User: A leucine on one strand of my target offers a binder both its greasy side chain and its backbone. The target is the PRC barrel domain of ribosome maturation factor RimM from Shouchella clausii, and the binder is a nanobody.

Target: EHEYYYHEIIGCTVVDEEGTKLGKIKDIIETGANDVWVVDRQQRKDLLLPYIEEVVKEVDVENKRIRVHIMEGL

Starting nanobody: QLQLVESGGGLVQAGGSMRLSCAASGFTNIYQTGWHRQAPGKQRELVAKIVSGRTYYDDSVKGRFTISRDNTKNTVYLQMNSLKVEDTAVYYCAASDIRGYYYEDYWGQGTQVTVSS

Predicted complex (target, then binder):
Amino acid sequence: EHEYYYHEIIGCTVVDEEGTKLGKIKDIIETGANDVWVVDRQQRKDLLLPYIEEVVKEVDVENKRIRVHIMEGL
Amino acid sequence: QLQLVESGGGLVQAGGSMRLSCAASGFTNIYQTGWHRQAPGKQRELVAKIVSGRTYYDDSVKGRFTISRDNTKNTVYLQMNSLKVEDTAVYYCAASDIRGYYYEDYWGQGTQVTVSS
């Protein structure tokens, strides 16, 4: 039920719980554990999001928007 | 501890071939890995890298250099063919290890490649 096609996720805008834009999904990589959704943050290092319920809170394929929870201090 | 150790550098005549190796130890999950080089008086530049199974080459080495990775040995190779004097540089192995939501970059100490005419 939580399966998405690659093209549905690439290009989605990623926002945090406060609505702040973090960047856009540029790639999905397989790491042996969980898929990692790679967020392009332009002038900052890529953000590497594990696809797990604690991190990826909402995926809106129709509006190309993904809401995530980022623990500070990581 | 995380460590990258290069080997295989040395002196070679123009037109020759050389293979560099980079042994990685202590890495949990590599995001990207590759080779950079720095010629005297120049900035360090990307030569080749592997990210998510895709390879990328600088235009100056495309068709002559091949990057490859042996996951069973956690080793990255750079096969350098048709070497030119302008390929003379210190070659650095680099890798990025996934750390939570981010990655950290690590560098080897470098190995000298000298191409003589």

How do they meet?

Reply: That leucine is target L48. Binder Y31 in CDR1 and I98 and Y103 in CDR3 lie against it, while binder Y101 forms a backbone-to-backbone hydrogen bond with it. In CDR2, binder S52 touches target I29. Numbering runs sequentially along each chain and follows no antibody scheme. All structures and binding outcomes here are computed predictions, not measurements.

User: What happens with Y to T at binder position 31, plus Y to G at position 103?

Reply: The modelled interface deteriorates sharply. In the start, Y31 rests on target I29, V38 and L48 and hydrogen-bonds to D46, while Y103 covers target D46 and L48. Without these rings, no reliable pose emerges. Lost aromatic packing is a plausible cause, though the two effects cannot be separated.

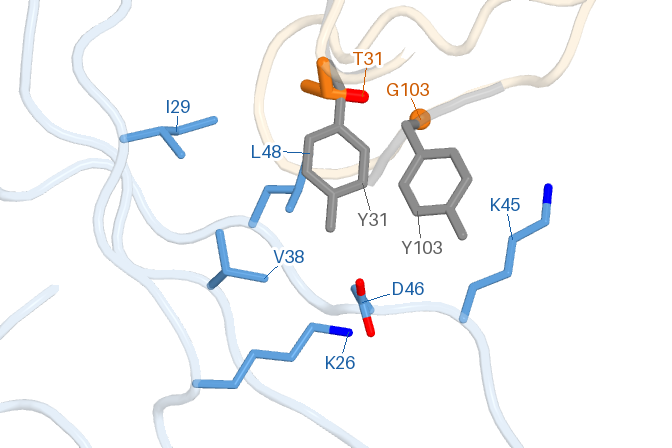
Y to T at 31 and Y to G at 103 on the earlier pose near target I29, D46 and L48, with old side chains gray, new ones orange and target residues blue. Each close-up shows one of several predicted models, with close polar atoms joined by dashes; some don't hold up in repeat predictions, and the text doesn't count them.

User: How about S to N at position 52 and G to L at position 100?

Reply: This candidate is predicted to bind better and becomes the best design so far. N52 keeps the contact with target I29 and adds hydrogen bonds to D27 and the backbone of I28. In CDR3, G100 only grazes target L48, whereas L100 rests on P50. Binder I98 also gains target I29, while Y31 loses L48. Both the longer polar side chain and the added nonpolar surface could help.

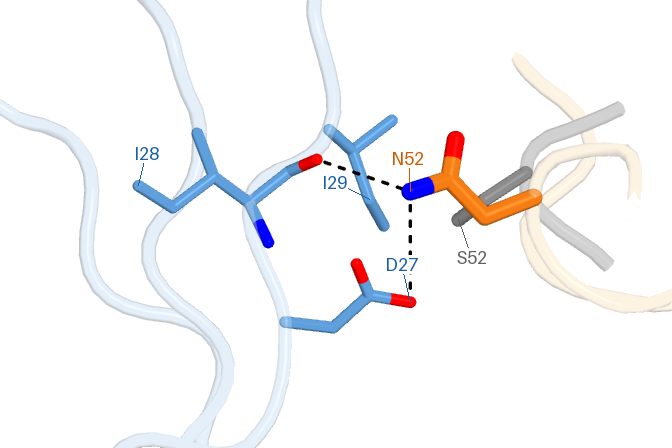
S to N at 52, with target D27, I28 and I29.

User: Building on that, what about Y to F at position 101?

Reply: The modelled interface is essentially unchanged, so Y101 stays. Either residue keeps the backbone bond to target L48 and lies among L49, P50, V55, I70 and L74, with phenylalanine trading M71 for L47. The hydroxyl seems dispensable in this hydrophobic patch.

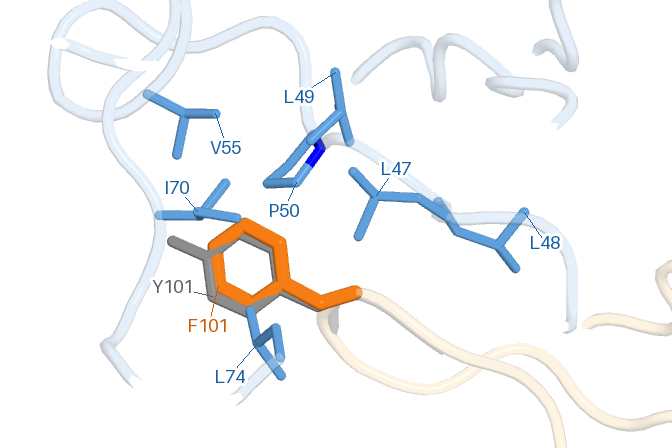
Y to F at 101, with target L47 through P50, V55, I70 and L74.

User: And D to E at position 97?

Reply: The modelled interface improves, and E97 is carried forward. Neither acid at this CDR3 position touches the target consistently, but binder D105 gains a salt bridge to target K45. The substitution may act indirectly through the shape of the loop.

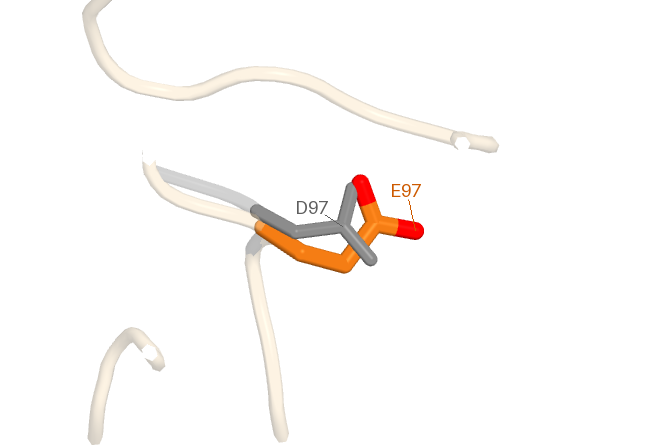
D to E at 97, with no target residue near enough to draw.

User: What do I to N at position 98 and L to F at position 100 do?

Reply: Predicted binding is far worse than for the best design so far. I98 normally sits against target I29 and L48, and L100 against P50, but this candidate cannot be placed with confidence. A polar amide may suit that greasy surface poorly, or the ring may not fit.

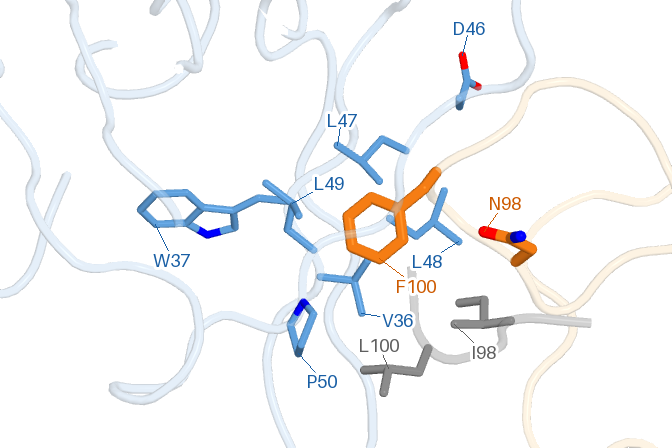
I to N at 98 and L to F at 100 on the earlier pose, near target V36, W37 and D46 through P50.

User: Suppose we take Y to V at position 31 with D to K at position 105?

Reply: The modelled interface deteriorates greatly, leaving no dependable pose. Valine lacks the reach of Y31 and its hydroxyl for bonding to target D46. Lysine puts a positive charge where binder D105 pairs with target K45. Either could be responsible.

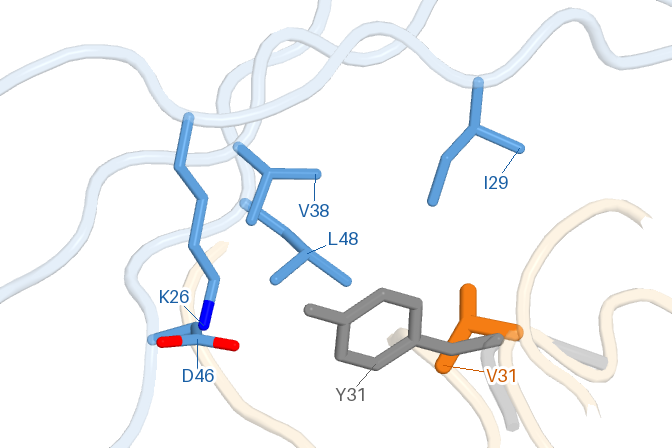
Y to V at 31 on the earlier pose, near target I29, V38, D46 and L48.

User: What about Y to F at position 31 and Y to L at position 103?

Reply: This pair is predicted to bind much worse, and its placement is uncertain. F31 retains a ring but cannot donate the hydrogen bond to target D46. L103 replaces a tyrosine that lies along target K45, D46 and L48 and bonds to K45 through its backbone. Hydrophobicity alone seems insufficient at one or both positions.

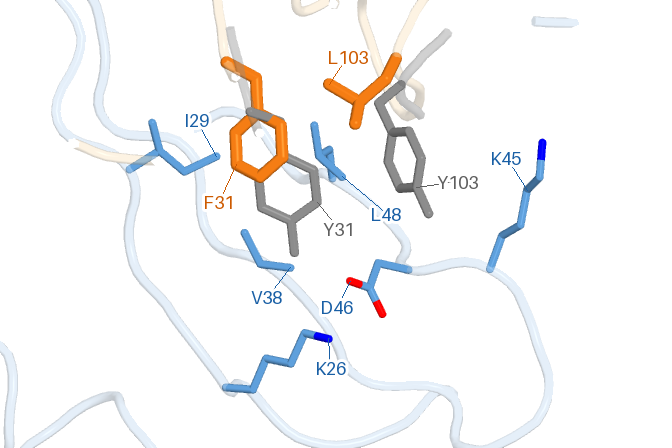
Y to F at 31 and Y to L at 103, with target I29, V38, K45, D46 and L48.

User: And Y to K at position 31 with Y to I at position 101?

Reply: Predicted binding falls steeply, with no trustworthy pose to inspect. Lysine brings a charge to where Y31 meets target I29, V38 and L48. Isoleucine may fill the patch around target L47, P50 and I70 less well than the ring of Y101. Their separate costs are unknown.

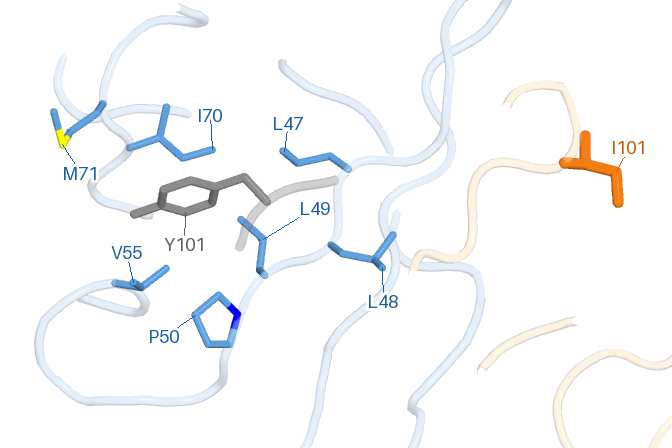
Y to I at 101 on the earlier pose, near target L47 through P50, V55, I70 and M71.

User: What does N to S at position 52 do alone?

Reply: The candidate is predicted to bind worse, so N52 stays. Serine still hydrogen-bonds to target D27, but loses the bond to the I28 backbone and the packing against D27 and I29. Asparagine's amide apparently spans partners that a short hydroxyl cannot.

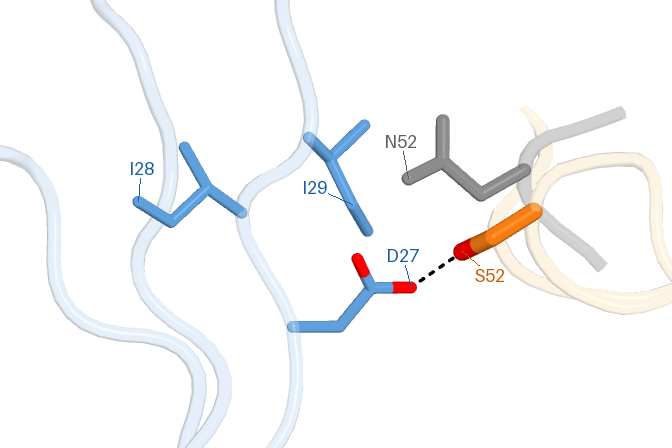
N to S at 52, beside target D27, I28 and I29.

User: And N to S at position 52 together with Y to R at position 103?

Reply: Here the modelled interface deteriorates severely, and no convincing pose remains. The drop exceeds that of serine alone, which suggests an added cost from replacing the ring against target K45, D46 and L48.

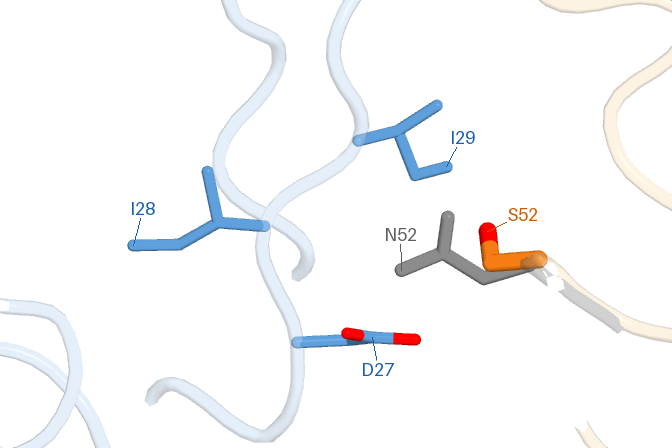
N to S at 52 on the earlier pose, beside target D27, I28 and I29.

User: How does Y to R at position 103 fare by itself?

Reply: It is predicted to bind far worse. Arginine forms a salt bridge with target D46, but gives up the tyrosine's packing and its backbone bond to K45. Binder Y31 also loses its hydrogen bond to target D46, and binder D105 its salt bridge to K45. The new charge pair seems a poor trade for that network.

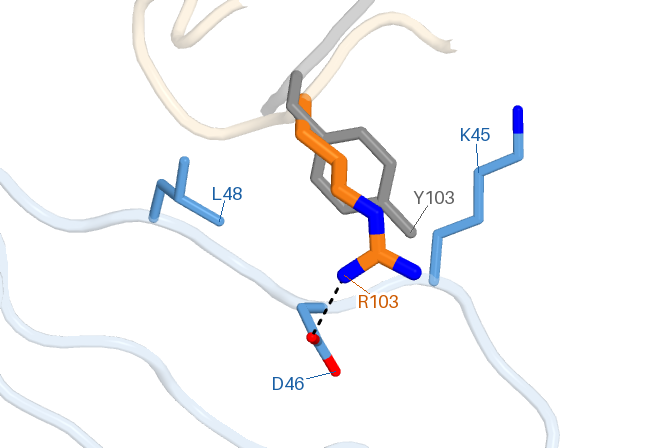
Y to R at 103, with target K45, D46 and L48.

User: What about Y to W at position 101?

Reply: The modelled interface deteriorates. Tryptophan keeps the tyrosine's contacts and reaches target M71 and L74 too, yet binder Y31 loses its hydrogen bond to target D46. The larger ring may shift the binder enough to cost it elsewhere.

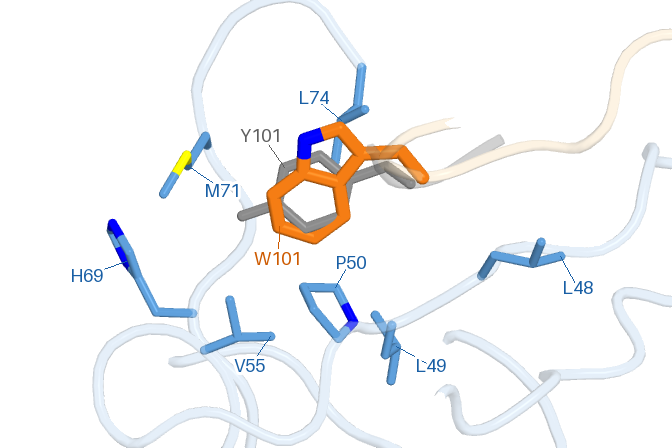
Y to W at 101, with target L48, L49, P50, V55, H69, M71 and L74.

User: And Y to I at position 31?

Reply: That substitution alone makes predicted binding much worse, with no credible pose. Isoleucine is hydrophobic, but probably cannot cover target I29, V38 and L48 as the ring does, and its side chain cannot hydrogen-bond to D46. Tyrosine appears suited to this mix of greasy and acidic surface.

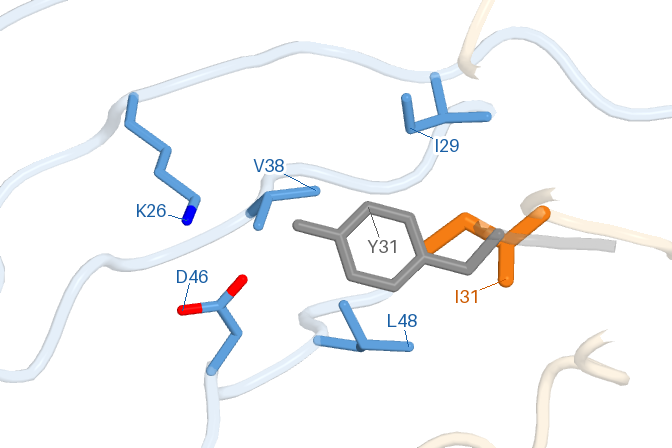
Y to I at 31, with target K26, I29, V38, D46 and L48.

User: What comes of N to L at position 52 with Y to F at position 101?

Reply: The modelled interface deteriorates markedly. L52 touches target D27 and I29 but makes none of asparagine's hydrogen bonds. F101 stays in its hydrophobic patch, still bonded to the target L48 backbone. Since F101 alone is neutral in an earlier candidate, leucine beside the acidic D27 is the likelier cause.

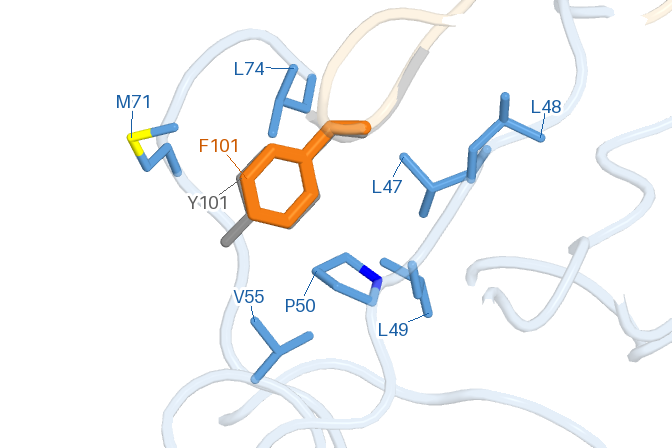
Y to F at 101, with target L47 through P50, V55, M71 and L74.

User: How about Y to F at position 101 with Y to G at position 102?

Reply: This candidate is predicted to bind better, and both substitutions enter the best design so far. F101 keeps the tyrosine's contacts and adds target M71, while binder L100 gains L74. Position 102 only brushes target D46 and L48, before and after. Glycine may let the loop settle, but no candidate tests it alone.

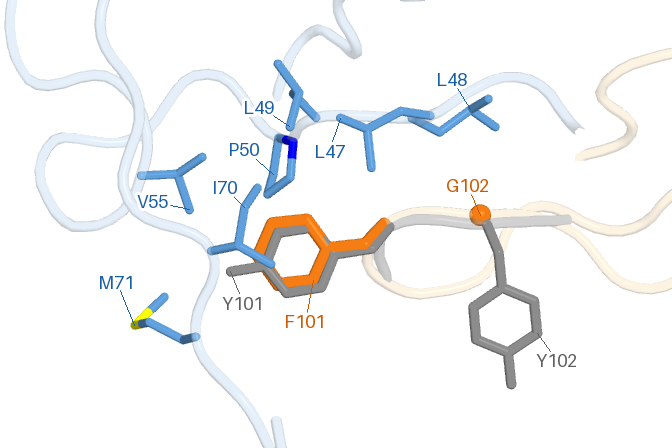
Y to F at 101 and Y to G at 102, with target L47 through P50, V55, I70 and M71.

User: From there, what about N to S at position 52 and F to Y at position 101?

Reply: Predicted binding is far worse, so neither is kept. S52 holds the hydrogen bond to target D27 but loses the packing there and the bond to the I28 backbone. Y101 remains in the patch and bonds to the backbone of target M71. Serine's earlier cost fits the direction, though the contacts do not explain the size of the drop.

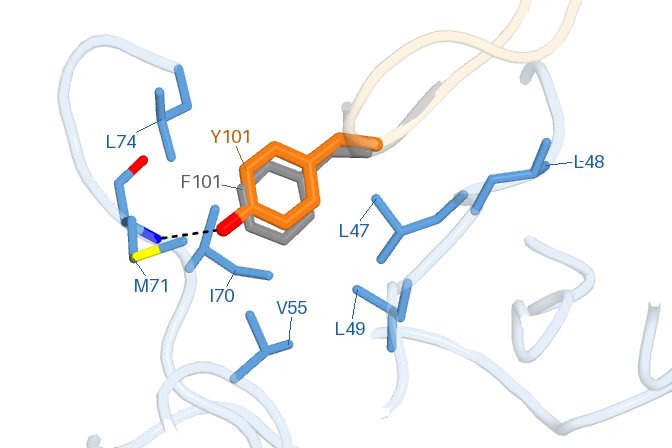
F to Y at 101, with target L47, L48, L49, V55, I70, M71 and L74.

User: Which design comes out best overall?

Reply: It is the one carrying N52, E97, L100, F101 and G102. It is predicted to bind far better than the start, with moderate confidence in the modelled interface.

Final nanobody: QLQLVESGGGLVQAGGSMRLSCAASGFTNIYQTGWHRQAPGKQRELVAKIVNGRTYYDDSVKGRFTISRDNTKNTVYLQMNSLKVEDTAVYYCAASEIRLFGYEDYWGQGTQVTVSS

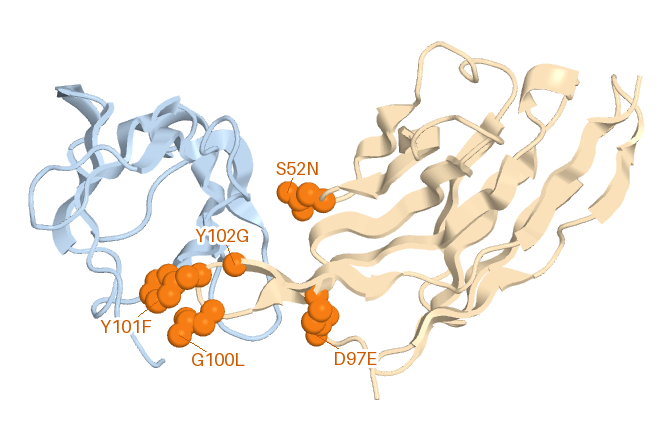
The whole final complex, with the target pale blue, the binder pale orange and side chains that differ from the start as orange spheres.

User: So what does this target want from a binder?

Reply: The predictions favor hydrophobic cover around target L48, edged with hydrogen bonds. Binder Y31 and Y103 supply rings against target D46 and L48, and I98 adds aliphatic contact with I29 and L48. Position 101 favors phenylalanine or tyrosine in the patch around target P50, V55 and I70, with its backbone bonded to L48. At target D27 and I28, the amide of binder N52 is preferred, and nearby binder R54 forms a salt bridge with D27. E97 seems to help indirectly, while L100 and G102 are supported only as members of pairs.

The predictions argue against replacing Y31, putting arginine at 103, enlarging 101 to tryptophan or shortening 52 to serine. Leucine at 52, asparagine at 98, phenylalanine at 100 and lysine at 105 are also suspect, though each appears only alongside another substitution.